# Binder design against a cold shock domain-containing protein from Actinomycetota

Target sequence: MERGVVESFDAEQGWGVITSKALPDGEAAWVHFSAIDGTGFRALTAGDRVEFKFRPANQDGYHYVVTRVRKL

Starting minibinder: QARKAKLAKLLRGIDLEDLPPIARSLVDIYVYGIPDPNFTVELPEDADDAIYMWLLMVFRKVLARKAARAKKKKQQ

Here is the predicted structure of the unmutated complex.
Amino acid sequence: MERGVVESFDAEQGWGVITSKALPDGEAAWVHFSAIDGTGFRALTAGDRVEFKFRPANQDGYHYVVTRVRKL
Amino acid sequence: QARKAKLAKLLRGIDLEDLPPIARSLVDIYVYGIPDPNFTVELPEDADDAIYMWLLMVFRKVLARKAARAKKKKQQ
């Protein structure tokens, strides 16, 4: 897993953005709430420190999609 | 299942254009079992509760906004 920080997360839209040194300069990873570890209502908060996995994919203008994420 | 039936009932009062794009994708995928090629997320099996809770929240907010808009339009 790589380390990152949640840049933004909109619970009503159901997605957010994670920044990380593991990504190329100028890139960020798109994250859907279903990729968040846990039970019940899953959400992130801007500024959260996370561990995550990602893959190349195009989603909402982002070129990386989070496959799994958990809060630190 | 009862959760999908509840969501489908709420959908009767919803204009799909009022839903966030991801909610429209999840309606097709989760409620109706229809693939969406524009939704690249592989939904984990353990996310069922989270998807239900999220869709329910979104549907309730959209319905409340629709009712509020209809009220405002009548007053004008």

All structures and binding outcomes here are computer predictions, not measurements.

## The contact around target Q13

Problem: Is the binder swap P20K/I22T a predicted upgrade over the starting design?

Solution: Yes, a large one, and it becomes the working design. Binder I22 rests against target W15, W30 and H32, whereas T22 hydrogen-bonds to the backbone of target Q13. Binder K20 touches Q13 as the proline does. The new hydrogen bond may help, but the two swaps cannot be credited separately.

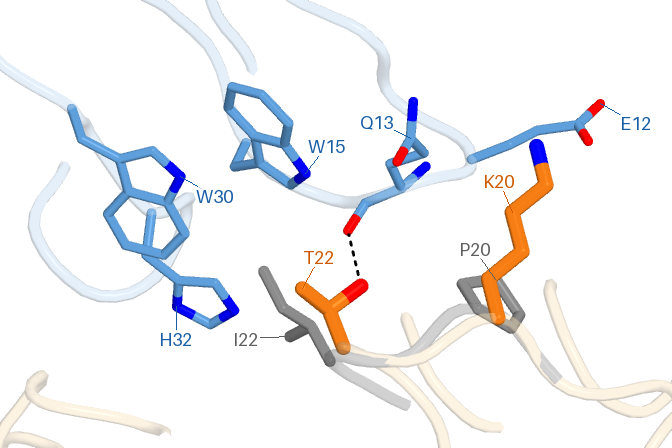
P20K/I22T near target E12, Q13, W15, W30 and H32, with old side chains gray, new ones orange and target residues blue. Dashes in these pictures mark polar contacts in a single prediction; the description keeps to bonds found in a majority of the models.

## Around target F33 and R42

Problem: Is L43R/D46Y expected to keep, gain or lose binding?

Solution: It is likely to lose a great deal. In the binder's loop, R43 pairs with target D37 but sits near the like-charged target R68, while Y46 gives up salt bridges to target R42 and R68. Repulsion and lost charge pairing may both contribute.

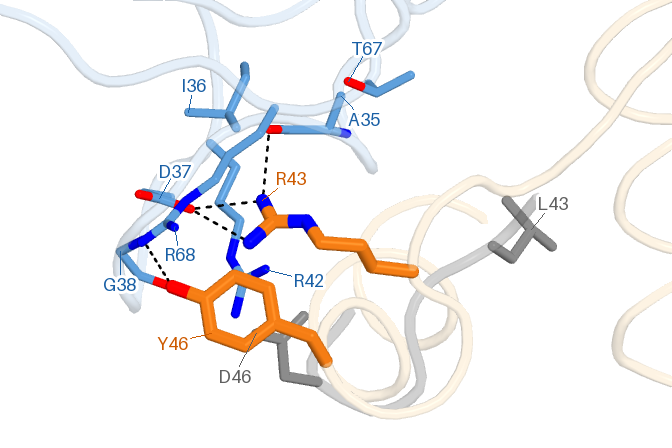
L43R/D46Y near target D37, R42 and R68.

Problem: Is predicted binding worse after L26Q?

Solution: Yes, much worse. L26, in binder helix 2, lies against target H32 and F33, while glutamine finds no lasting contact. These rings seem to prefer a nonpolar partner.

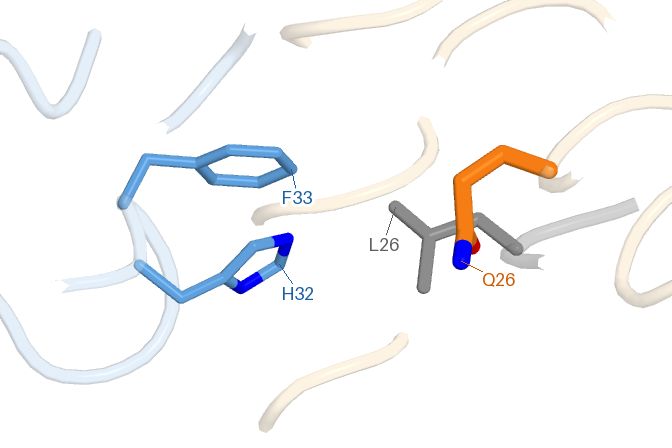
L26Q beside target H32 and F33.

Problem: Is A50Y/W54H an upgrade over the working design?

Solution: No, it is a large predicted downgrade. In binder helix 3, A50 fits against target F33 and R42. Binder W54 touches target Q13, G14, F33 and F41 and hydrogen-bonds to the A11 backbone. The candidate cannot be placed reliably on the target, so crowding by tyrosine and poorer coverage by histidine are only plausible explanations.

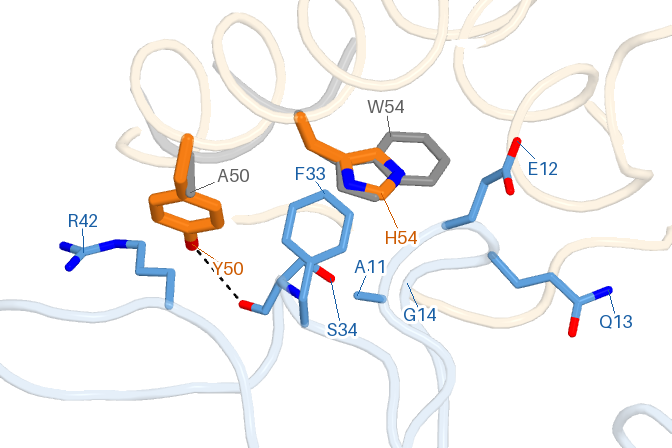
A50Y/W54H near target A11, G14, F33 and R42.

Problem: Should D46Y/A47E keep, gain or lose binding?

Solution: A heavy loss is expected. The swaps remove the binder acid that pairs with target R42 and R68, and put a long, charged residue where binder A47 meets target S34. Either could be harmful, but no trustworthy arrangement of the complex emerges.

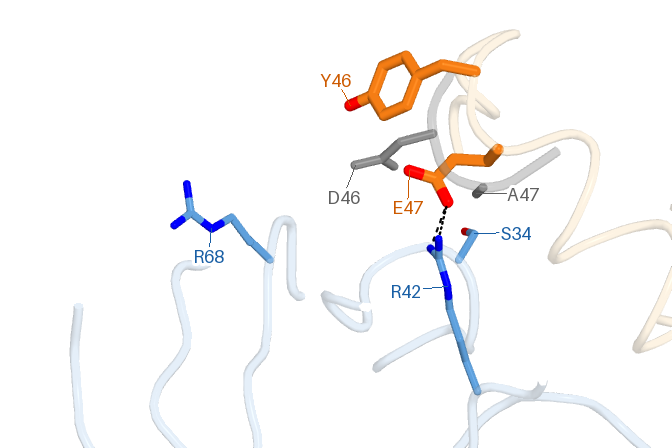
D46Y/A47E near target S34, R42 and R68.

## The binder's N-terminus

Problem: Does Q1S make a worse binder?

Solution: No, it is predicted to bind better, and S1 joins the working design. Neither residue holds a contact with the target, and a salt bridge from binder K61 to target E12 disappears. The contacts do not explain the gain.

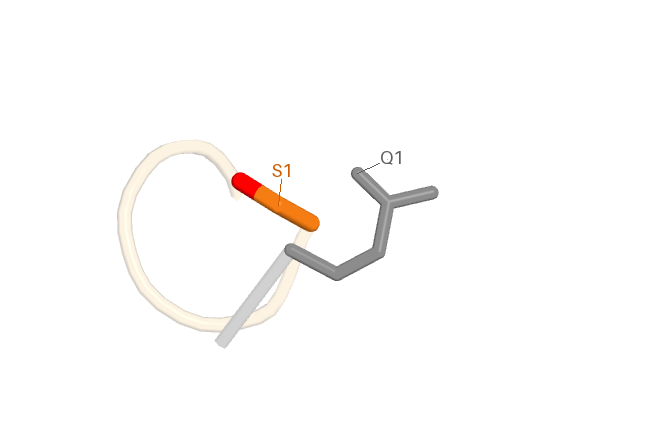
Q1S, with no target residue close enough to draw.

## Beside target S34 and R42

Problem: Is A47G/I51V an upgrade?

Solution: No, it is a steep downgrade in modelled binding. Binder G47 loses alanine's contact with target S34, and the shorter V51 hardly reaches target F33. Trimming both probably loosens the fit, and glycine may also destabilize helix 3.

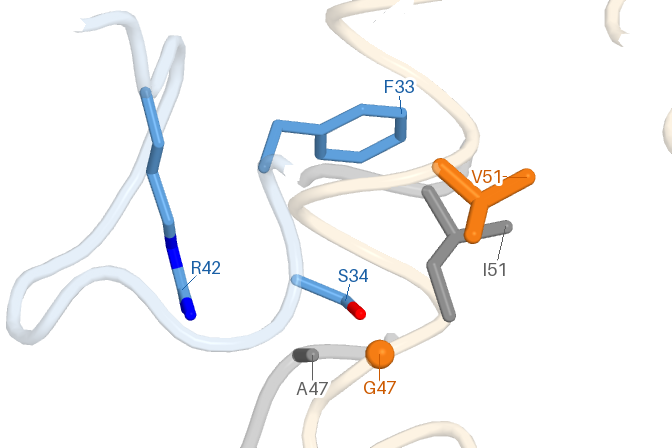
A47G/I51V near target F33, S34 and R42.

Problem: Is binding likely to hold, rise or fall with D46Q?

Solution: It is likely to fall. Binder Q46 keeps the backbone hydrogen bond to target R42 but, being neutral, forms no salt bridge with target R42 or R68. This single swap suggests that the negative charge matters, consistent with both D46Y candidates.

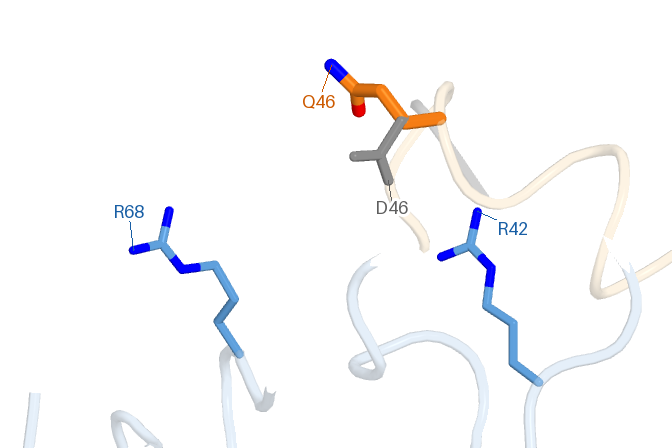
D46Q beside target R42 and R68.

## The binder's loops and helix 3

Problem: Is the binder worse after K20P/M53E?

Solution: No, it is predicted to bind about the same, and the working design stays unchanged. Binder P20 still touches target Q13, while E53 loses methionine's contacts with target G40 and F41. Binder T22 gains contact with target W30. Both positions may be tolerant, or the effects may cancel.

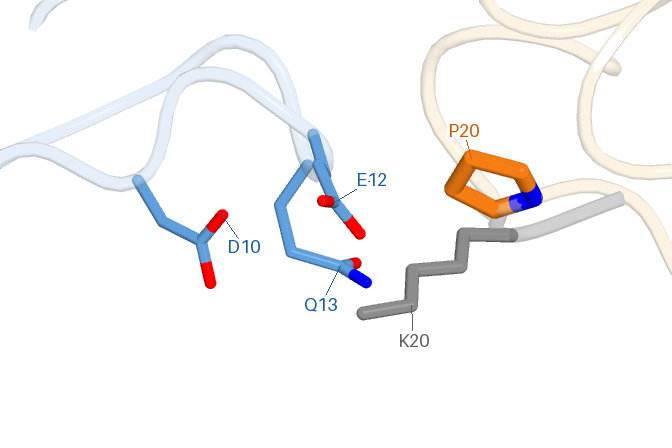
K20P near target D10, E12 and Q13.

Problem: Is E42H an upgrade?

Solution: No, the prediction is a sideways move, and the swap is not kept. E42, in the binder's loop, has no stable partner, and histidine only grazes target R55, apparently too lightly to matter.

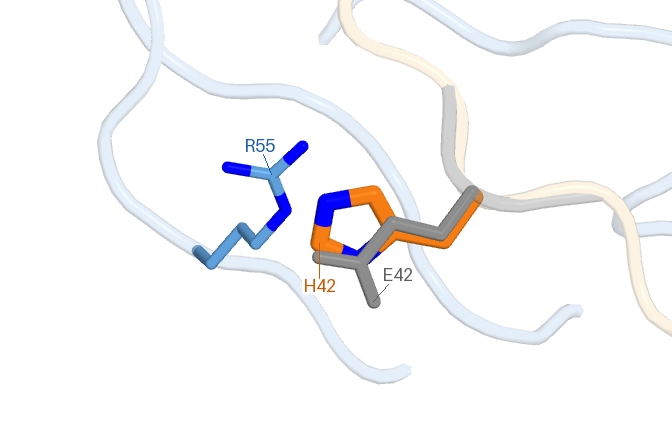
E42H beside target R55.

Problem: Is F39L expected to keep, gain or lose binding?

Solution: It is likely to lose much of it. The binder's loop residue F39 leans on target H32, which leucine fails to engage. The salt bridge from binder D46 to target R42 also goes, so the cost may extend beyond the missing ring contact.

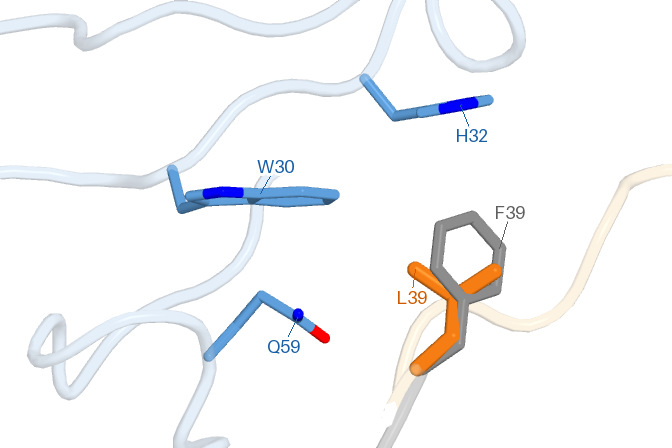
F39L near target W30, H32 and Q59.

Problem: Does E42Q/M57F bind worse than the working design?

Solution: No, it is predicted to bind better, and both swaps are carried forward. Binder Q42 hydrogen-bonds to target R55. Binder F57 keeps methionine's contact with target F41, and its broad ring also reaches target A11 and E12. Either swap could account for the gain.

Elsewhere, binder K20 gains a salt bridge to target D10, and binder D49 a hydrogen bond to the target G40 backbone. Binder F39 leaves target H32, so that contact appears dispensable in this setting.

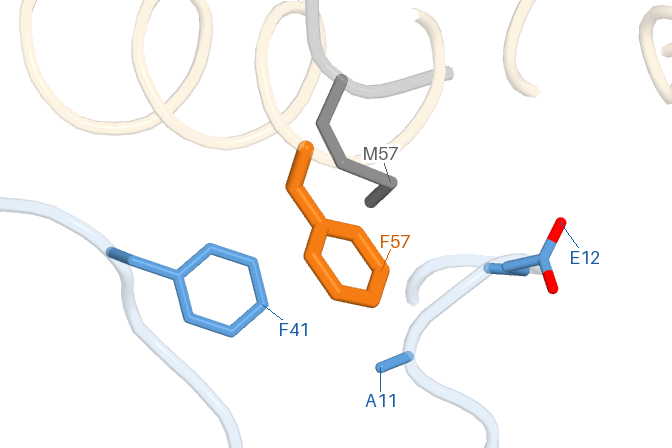
M57F near target A11, E12 and F41.

## Target D10 to G14 and the adjoining surface

Problem: Is A50D/R65H an upgrade?

Solution: No, it is a major predicted downgrade, with no dependable placement on the target. Aspartate brings a charge to where binder A50 meets target F33, and histidine replaces the binder arginine that pairs with target E12. Both candidates that enlarge A50 fare badly, hinting at limited room, though each carries a second swap.

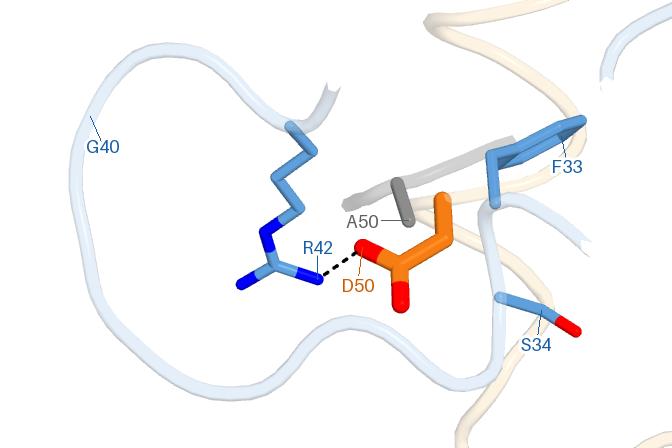
A50D near target F33, S34, G40 and R42.

Problem: Should K20S keep, gain or lose binding?

Solution: A large loss is expected. Binder S20 drops the salt bridge to target D10 and only brushes target Q13, while binder T22 loses its hydrogen bond to the Q13 backbone. Charge is probably not the whole explanation, since proline, which keeps the Q13 contact, is tolerated alongside M53E. A close fit against Q13 may be what serine lacks.

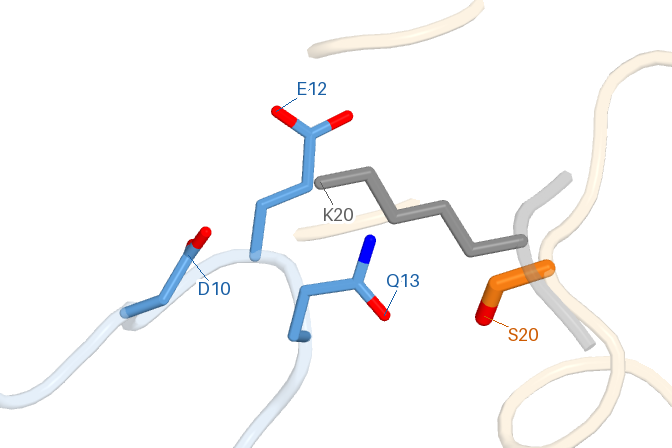
K20S near target D10, E12 and Q13.

Problem: Is predicted binding worse after W54G?

Solution: Yes, far worse. Binder W54 hydrogen-bonds to the target A11 backbone and covers target G14 and F33. Glycine has no side chain to fill that space, and the candidate's position on the target becomes uncertain. Together with A50Y/W54H, this points to tryptophan as an anchor.

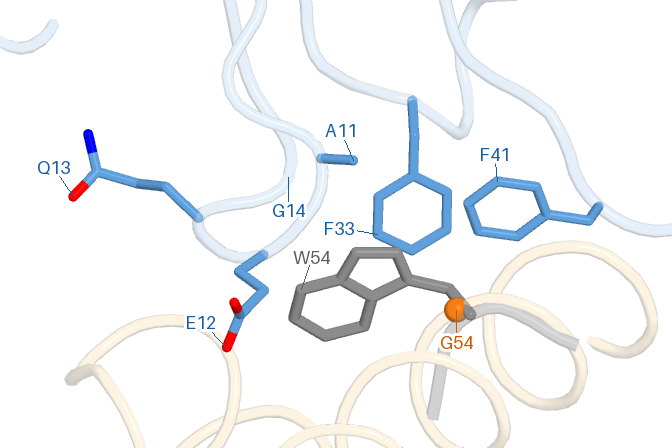
W54G laid onto the earlier design's pose, near target A11, G14, F33 and F41.

Problem: Is D49Y/R65D an upgrade?

Solution: No, it is a predicted downgrade. Binder Y49 rests on target G40 instead of hydrogen-bonding to its backbone. Binder D65 cannot replace arginine's salt bridge to target E12, and binder K20 loses its bridge to target D10. The lost polar contacts may outweigh those that binder N38, F39 and T40 regain.

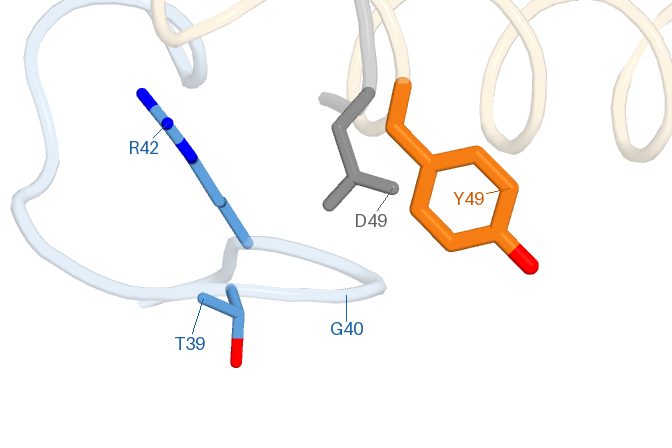
D49Y near target T39, G40 and R42.

## The whole interface

The best design carries Q1S/P20K/I22T/E42Q/M57F. It is predicted to bind far better than the starting design, and its interface is modelled with confidence.

Final sequence: SARKAKLAKLLRGIDLEDLKPTARSLVDIYVYGIPDPNFTVQLPEDADDAIYMWLLFVFRKVLARKAARAKKKKQQ

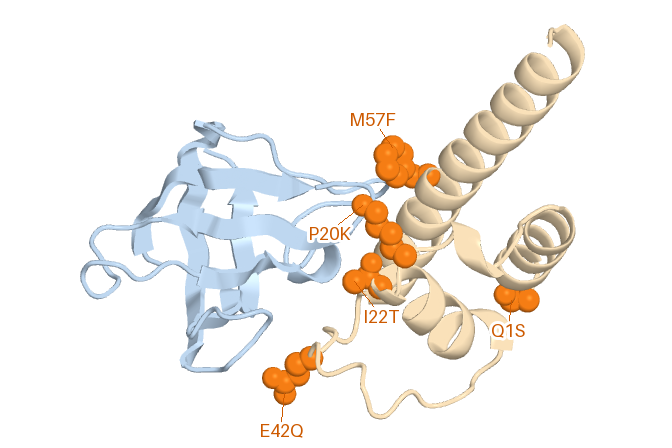
The final complex, with the target pale blue, the binder pale orange and side chains that differ from the start as orange spheres.

The predictions favor a nonpolar core over target F33 and F41. Single swaps support a large aromatic residue at binder position 54 and a hydrophobic one at 26. Paired swaps suggest, less firmly, alanines at 47 and 50, isoleucine at 51 and phenylalanine at 57.

Around that core, they favor binder K20 and T22 against target Q13, with the lysine also reaching target D10. Binder Q42 offers a hydrogen bond to target R55, and binder R65 a positive charge to target E12. An aromatic residue at binder 39 and an acid at 46 are also preferred, although neither holds a steady contact in the final model.

The changes to avoid, according to the predictions, are shrinking the side chains that face target F33 or making them polar, crowding the alanines, putting serine at binder 20, and removing charges that complement the target's.